Our target was a YbaB/EbfC family DNA-binding protein from Mycolicibacterium thermoresistibile, possibly just one domain of it.

Target sequence: MTADRPVSGLPHLLGEARRFDAAMARARARLTILDDALDELGAVRGRAASPCGHAAAEVDHTGCLIGLTLTPAAARLDPGRVGDLIVETSTAAVQDLHRRRCRSVRELIAQLGVN

The site was helical, and it helps to picture it in parts. At one end, the small side chains of A22, A25 and A29 lay among the positive charges of R26, R28 and R30. Past T32 and I33 came an acidic stretch of D35, D36, D39 and E40, followed by A43. Much later in the sequence, E107, Q111 and L112 completed the surface.

The binder was an antibody Fv. I will label its residues VH or VL and number them sequentially along each chain, so any residue without that label belongs to the target.

Starting design: VH: QVQLQQPGAELVKPGASVKLSCKASGYTFTVYFMHWVKQRPGRGLEWIGRILPFLDAAKYNEKFKSKATLTVDKPSSTAYMQLSSLTSEDSAVYYCARNDVYGRGGDFYWGQGTTLTVSS VL: QAVVTQESALTTSPGETVTLTCRSSTGAVTTNNYVNWVQEKPDHLFTGLIGGTNKRVPGVPARFSGSLIGDKAALTITGAQTEDEAIYFCALRSRGLWVFGGGTKLTVL

A model of the two together, with the target as the first chain:
């Protein structure tokens, strides 16, 4: 008797469903890594203080100056020297921002791996 | 059905390194973030970092970047945390905890913790 | 690094409603912090209660609910029971980093 060999699709369909679920989970995990990196990049700040200690600057992730502190002693300097000090300190803060952004991008690349 | 098995205790000498294990079962290990958390008596919980096994993608709390290294062994579904240059401040209970795929909206499922004692 | 602050201790009675809060030093707590609430019972037994601000973990009693109240996250226990005596931690996520609060010890008398 050649018994009917019912080929149940259930084990095959369950296998395909599991593979699809695993692929979706991996994609969501990668999106989590990317979303966190975007938030981190938006929160990066650059900071610097002058070597003399009279000025400190902070810039946001766009390079916009969002903080500037001058000591009372800075008020006794020539106005032109104070101006130079502010430009130099602000420029150093932007350089610090660039270094921090580069570090964040390198960390993101490492987390995503190479396929 | 999800289980995270950790050794109950480890005793180590100062200056040494230790590798704490967390064996996972009951779920697809590779696609969920595994987190590590430190608990000292009276000091609450500190998040150390997390790893995504299928990418070997680790992210650390800055405080722990020079102290902890997170790795996985995918075939055995086991996560590891290596702690280096041990001091008495490293004496604590260390937990592994699984979070959902997003790592941001789901619950933490916790291991039982490993009590690490660093004693001279 | 952000500091997450919780009440150190609260006392309630069976049947009462109690609310635990969770504050961040960096600003208002929002849904983007994906607040988690975790219960610790004796012998380091941790059980997740709430994830994603207000999503109850399957199997957690309906008396536990999570919300945002003003600038804080809140865990509300409506009709507290004696078995709810425990330490409750909140955790906030920001940019892939988690910060835990110091924990609130809830006593049910």
């Amino acid at each position: 008797m050649t018994a009917d060999r019912p080929v149940s699709g259930l084990p095959h369909l369950l296998g395909e469903a599991r593979r699809f679920d695993a692929a979706m989970a991996r994609a969501r995990a990668r999106l989590t890594i990317l979303d966190d990196a975007l938030d981190e990049l938006g929160a990066v700040r650059g900071r610097a203080a002058s070597p003399c200690g009279h000025a400190a600057a902070e810039v946001d992730h766009t390079g916009c100056l969002i903080g500037l502190t001058l000591t009372p002693a800075a008020a006794r300097l020539d106005p032109g020297r104070v101006g130079d000090l502010i430009v130099e300190t602000s420029t150093a803060a932007v350089q610090d921002l660039h270094r921090r952004r580069c570090r964040s991008v390198r960390e993101l690349i490492a987390q995503l791996g190479v396929n | 059905q999800v289980q995270l098995q950790q050794p109950g205790a480890e005793l180590v000498k100062p200056g040494a390194s230790v590798k704490l294990s967390c064996k996972a079962s009951g779920y697809t290990f590779t696609v969920y973030f595994m987190h590590w958390v430190k608990q000292r008596p009276g000091r609450g919980l500190e998040w150390i970092g997390r790893i995504l096994p299928f990418l070997d993608a680790a992210k650390y709390n800055e405080k722990f970047k020079s102290k902890a290294t997170l790795t996985v062994d995918k075939p055995s579904s086991t996560a590891y945390m290596q702690l280096s240059s041990l001091t008495s401040e490293d004496s604590a209970v260390y937990y592994c905890a699984r979070n959902d795929v997003y790592g941001r909206g789901g619950d933490f499922y916790w291991g039982q913790g490993t009590t690490l004692t660093v004693s001279s | 690094q952000a500091v997450v602050t919780q009440e150190s201790a609260l006392t309630t009675s069976p049947g009462e409603t109690v609310t635990l809060t969770c504050r961040s030093s960096t600003g208002a707590v929002t849904t983007n912090n994906y607040v988690n609430w975790v219960q610790e019972k004796p012998d380091h037994l941790f059980t997740g209660l709430i994830g994603g601000t207000n999503k109850r973990v399957p199997g957690v009693p309906a008396r536990f609910s999570g919300s945002l109240i003003g600038d804080k996250a809140a865990l509300t226990i409506t009709g507290a029971q004696t078995e709810d005596e425990a330490i409750y931690f909140c955790a906030l996520r920001s940019r892939g980093l988690w910060v835990f609060g110091g924990g609130t010890k809830l006593t049910v008398l």

Every structure and every effect on binding here was computed, and nothing was measured. A script chose the mutations and applied them to the best design so far, which I will call the parent.

## Trial 1: VL R95N

We began in CDR-L3 with VL R95N, which was predicted to diminish binding sharply. The arginine had rested against D39, E40 and A43, and with asparagine there the complex could not be modelled reliably. A shorter, neutral side chain may have been a poor match for that acidic surface, but we cannot say whether losing arginine or gaining asparagine was to blame.

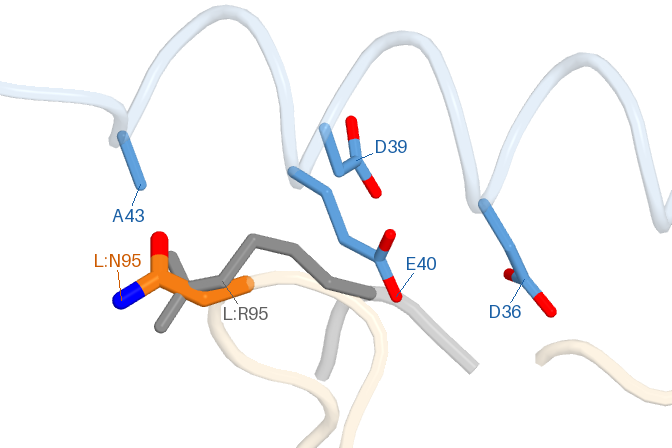
VL R95N is shown with target D36, D39, E40 and A43, with the old side chain gray, the new one orange and target residues blue, as in the other close-ups. Only one of the repeated predictions is pictured each time, with dashes for its possible hydrogen bonds; a bond that most other predictions lack is treated as absent in the text.

## Trial 2: VH F54L

VH F54L, in CDR-H2, was expected to reduce affinity greatly. The phenylalanine had lain against R26 and R30, whereas the leucine variant had no trustworthy pose. An aromatic ring can interact favorably with arginine's positive charge. Leucine offers neither a ring nor an opposite charge, which may explain the result.

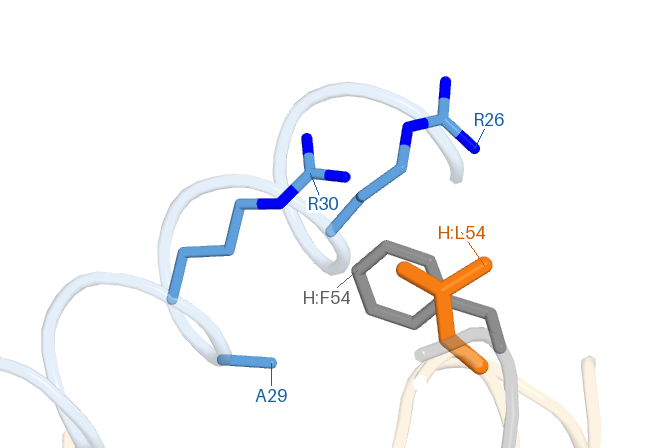
VH F54L appears beside target R26, A29 and R30.

## Trial 3: VH F54K and Y102R

With VH F54K and VH Y102R together, predicted binding was much reduced. The original rings had contacted arginines, VH F54 at R26 and R30, and VH Y102, in CDR-H3, at R28. The variant's placement was uncertain. Both mutations brought positive charge toward a positive patch, so repulsion was plausible, though their effects could not be separated.

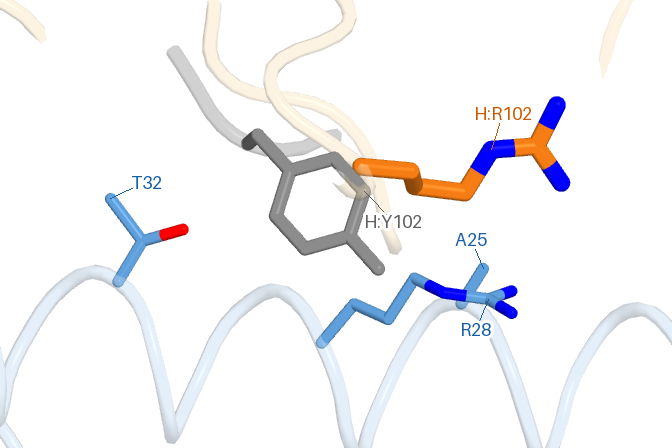
VH Y102R is drawn with target A25, R28 and T32.

## Trial 4: VH A57Q and VL G96N

Pairing VH A57Q with VL G96N was expected to hurt badly. In the parent, VH A57 in CDR-H2 touched Q111, and the backbone of VL G96 in CDR-L3 hydrogen-bonded to D36. No dependable complex emerged after the change. Both small residues had grown, so either could have crowded the interface or disturbed its loop.

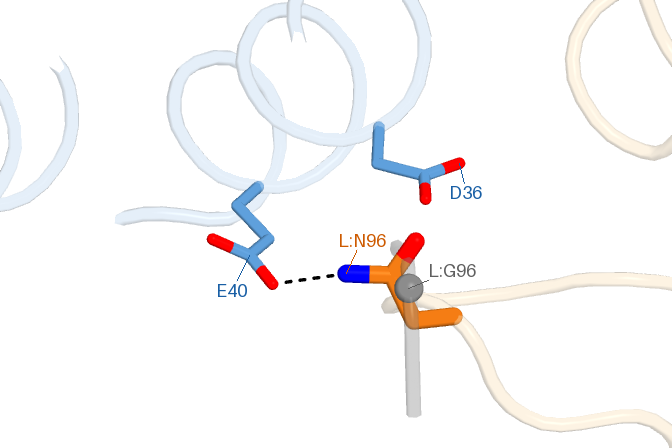
VL G96N is seen near target D36 and E40.

## Trial 5: VH R104G

VH R104G left predicted binding essentially unchanged. This CDR-H3 arginine had formed a salt bridge with D35, and glycine made no lasting contact. Notice that a salt bridge can look important and add little, perhaps because pairing the charges barely repays the cost of taking them out of water. The starting design remained the parent.

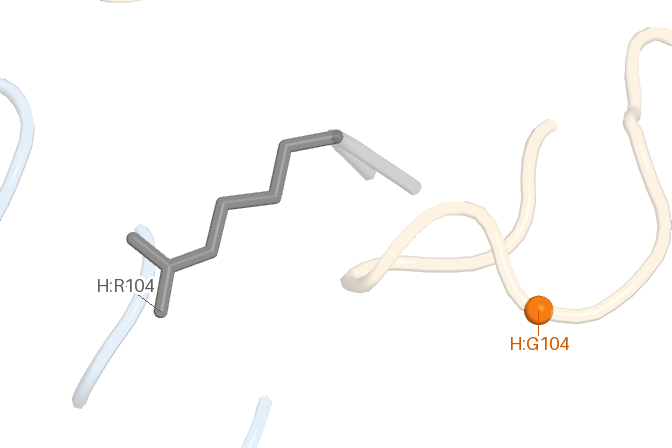
VH R104G is shown with the old binder laid onto the new pose and no target residue near enough to draw.

## Trial 6: VH L55G

Back in CDR-H2, VH L55G was predicted to diminish binding severely. The leucine had touched both R30 and L112, linking distant parts of the target's sequence. With glycine, the binder could not be placed with confidence. Removing the side chain probably sacrificed useful nonpolar packing and may also have loosened the loop.

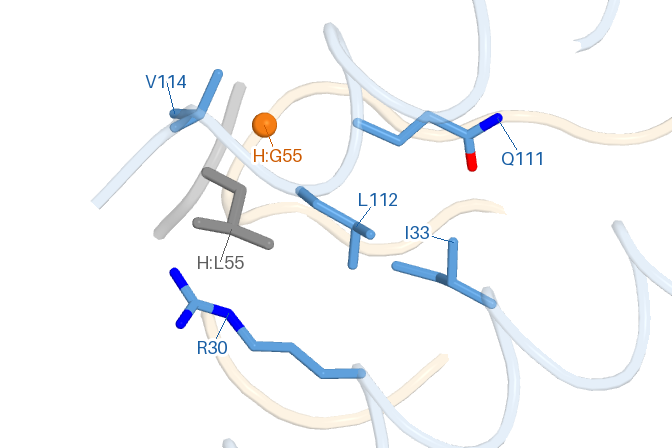
VH L55G is pictured among target R30, I33, Q111, L112 and V114.

## Trial 7: VH L55I and VL G96L

A large drop in predicted binding followed VH L55I with VL G96L. The parent had leucine against R30 and L112 and a glycine backbone bonded to D36, but the variant gave no reliable structure for comparison. Isoleucine branches closer to the backbone than leucine and may have fitted differently. Equally, VL position 96 may have had no room for a side chain.

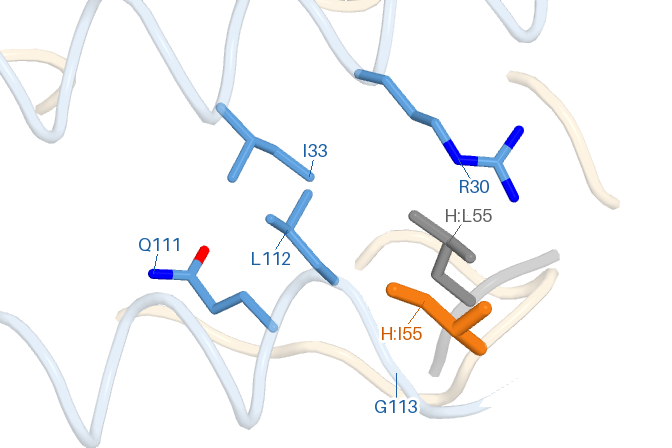
VH L55I, with the variant laid onto the earlier design's pose, is shown near target R30, I33, Q111, L112 and G113.

## Trial 8: VH D56N and V101N

VH D56N together with VH V101N was expected to enhance affinity. VH position 56, in CDR-H2, had no steady contact before or after. In CDR-H3, the valine had sat against A29, while the asparagine lightly brushed A25, R28, A29 and T32.

A small polar group may have suited that spot, or removing the charge at VH position 56 may have mattered indirectly. The contacts did not settle it. Both mutations were carried into the new parent.

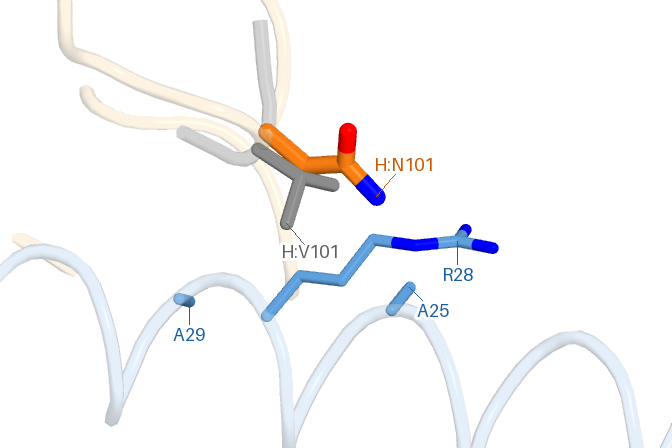
VH V101N is displayed against target A25, R28 and A29.

## Trial 9: VH F54D

Next came VH F54D, which was predicted to boost binding. Where phenylalanine had rested on R26 and R30, aspartate formed salt bridges with both. In CDR-H1, VH T28 also gained contact with A22, and VH Y32 with A25.

Think back to the leucine and lysine tried here on the earlier parent. Taken together, the results suggested that this position rewarded a partner for positive charge, with a ring serving adequately and a carboxylate serving better. This variant became the parent.

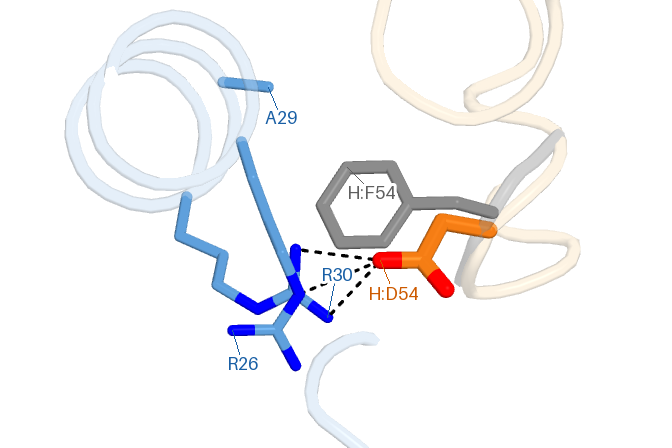
VH F54D is presented with target R26, A29 and R30.

## Trial 10: VH N101W

VH N101W was expected to hurt. The asparagine had grazed A25, R28 and A29, whereas tryptophan only skimmed T32. Along the same loop, VH R104 lost the contact with D35 and the salt bridges with D36 and D39 that it had in this parent. The bulky ring apparently found no pocket and may have displaced CDR-H3.

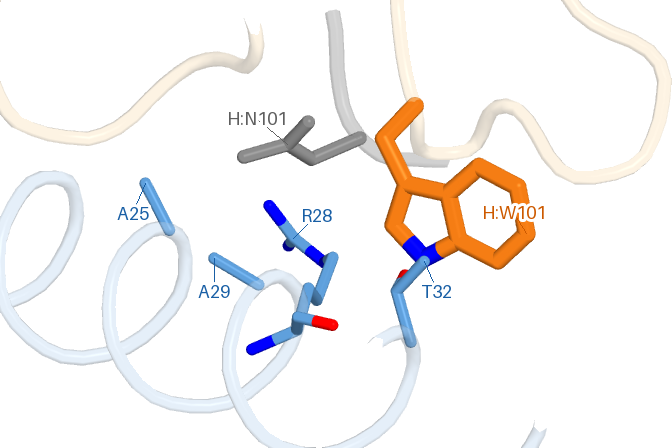
VH N101W is drawn alongside target A25, R28, A29 and T32.

## Trial 11: VH Y32G

For VH Y32G, in CDR-H1, predicted binding was reduced. The tyrosine had covered A25, and glycine made no consistent contact. The effect spread: VH T28 left A22, VH V31 left R26, and VH D54 still touched R26 but lost its salt bridge there. The ring therefore seemed to help seat this whole end of the interface.

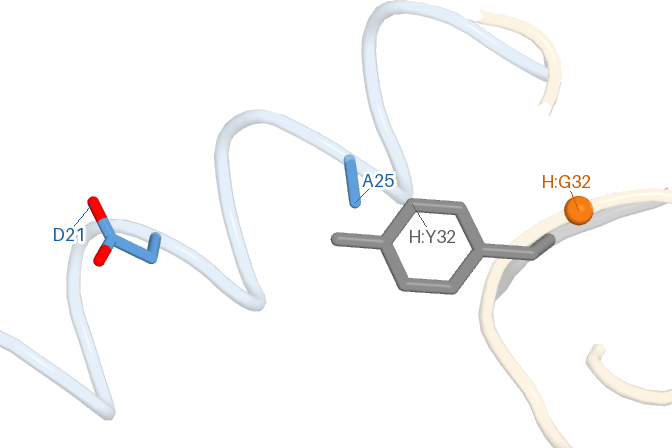
VH Y32G is viewed with target D21 and A25.

## Trial 12: VH N101D and R104E

The combination of VH N101D and VH R104E was predicted to diminish binding. VH position 101 traded its light contacts with A25, R28 and A29 for packing on T32. VH position 104 left D35, D36 and D39, and the glutamate just brushed R28.

Elsewhere, VH R50 paired with D36, VH D100 paired with R28, and VH L52 reached I33. However, VL R95 lost D39 and E40, and VL G96 lost its hydrogen bond to D36. The added negative charge may have pushed the binder off the acidic stretch, although neither mutation was tested alone.

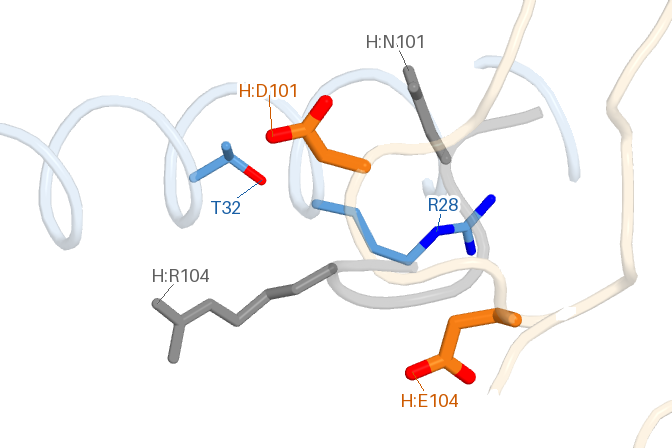
VH R104E and N101D are shown with target R28 and T32, with the old binder laid onto the new pose.

## Trial 13: VH Y32F and K59R

Predicted binding was about the same with VH Y32F and VH K59R. Phenylalanine covered A25 as tyrosine had. In CDR-H2, arginine kept the lysine's salt bridge with E40 and also touched Q111. Unless opposing effects cancelled, the ring and the positive charge mattered more than the exact residues. Neither mutation was kept.

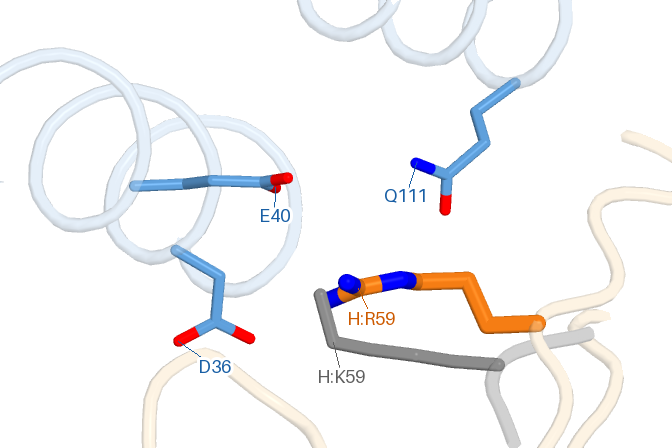
VH K59R appears with target D36, E40 and Q111.

## Trial 14: VL R95G

VL R95G was expected to enhance affinity, and it was kept. The arginine's contacts with D39, E40 and A43 gave way to a hydrogen bond from the glycine backbone to D39. VH R50 gained a salt bridge with D36, the framework residue VH K65 gained one with E107, and VH N101 settled against A29. Meanwhile, VH R104 lost its salt bridges with D36 and D39, and VL G96 lost its bond to D36.

Recall that asparagine here had been predicted to hurt badly. Glycine may have allowed a close backbone approach that asparagine could not, though the two were tried in different parents.

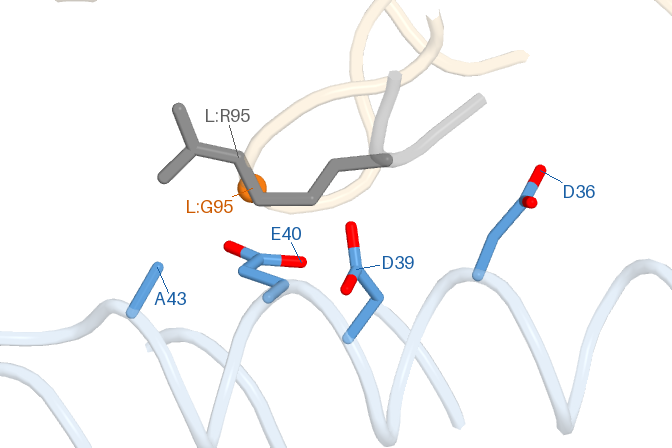
VL R95G is pictured with target D36, D39, E40 and A43.

## What the predictions favored

That last variant was the best overall, carrying VH F54D, D56N and V101N along with VL R95G. Its predicted binding was greatly improved over the start, with moderate confidence in the modelled interface.

Final design: VH: QVQLQQPGAELVKPGASVKLSCKASGYTFTVYFMHWVKQRPGRGLEWIGRILPDLNAAKYNEKFKSKATLTVDKPSSTAYMQLSSLTSEDSAVYYCARNDNYGRGGDFYWGQGTTLTVSS VL: QAVVTQESALTTSPGETVTLTCRSSTGAVTTNNYVNWVQEKPDHLFTGLIGGTNKRVPGVPARFSGSLIGDKAALTITGAQTEDEAIYFCALRSGGLWVFGGGTKLTVL

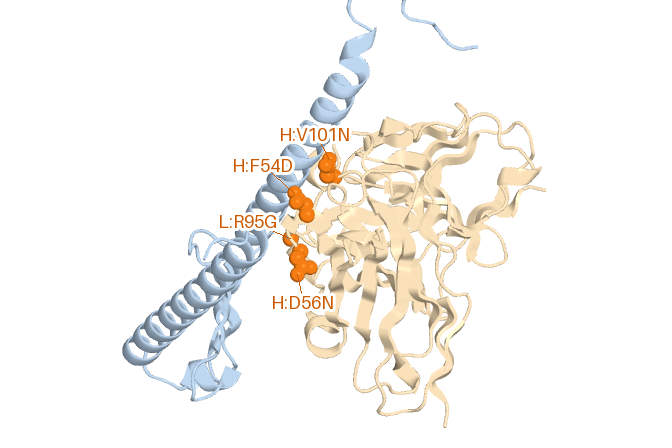
The whole final complex is shown with the target pale blue, the binder pale orange and side chains that differ from the start as orange spheres.

So what did this target want? At its basic end, the predictions favored an acidic VH D54 facing R26 and R30. They favored nonpolar packing nearby, with a ring at VH position 32 over A25 and VH L55 against R30. VH F33 and L52 also covered A29, though neither was varied. The compact, polar VH N101 hydrogen-bonded to the backbone of A25 and contacted R28, A29 and T32.

The target's acidic residues were met by positive charges and hydrogen-bond donors. VL R93 paired with D35, D36 and D39, VH R50 with D36, VH K59 with E40 and E107, and VH K65 with E107. VL N32 and Y34 bonded to D39 and D35, respectively, while the backbones of VL G95 and G96 both reached D39.

The predictions argued against leucine at VH position 54, glycine at VH positions 32 or 55, tryptophan at VH position 101 and asparagine at VL position 95. Less certainly, because the evidence came from paired mutations, they discouraged positive charge facing the target's arginines, extra negative charge in CDR-H3 and any enlargement of VL G96.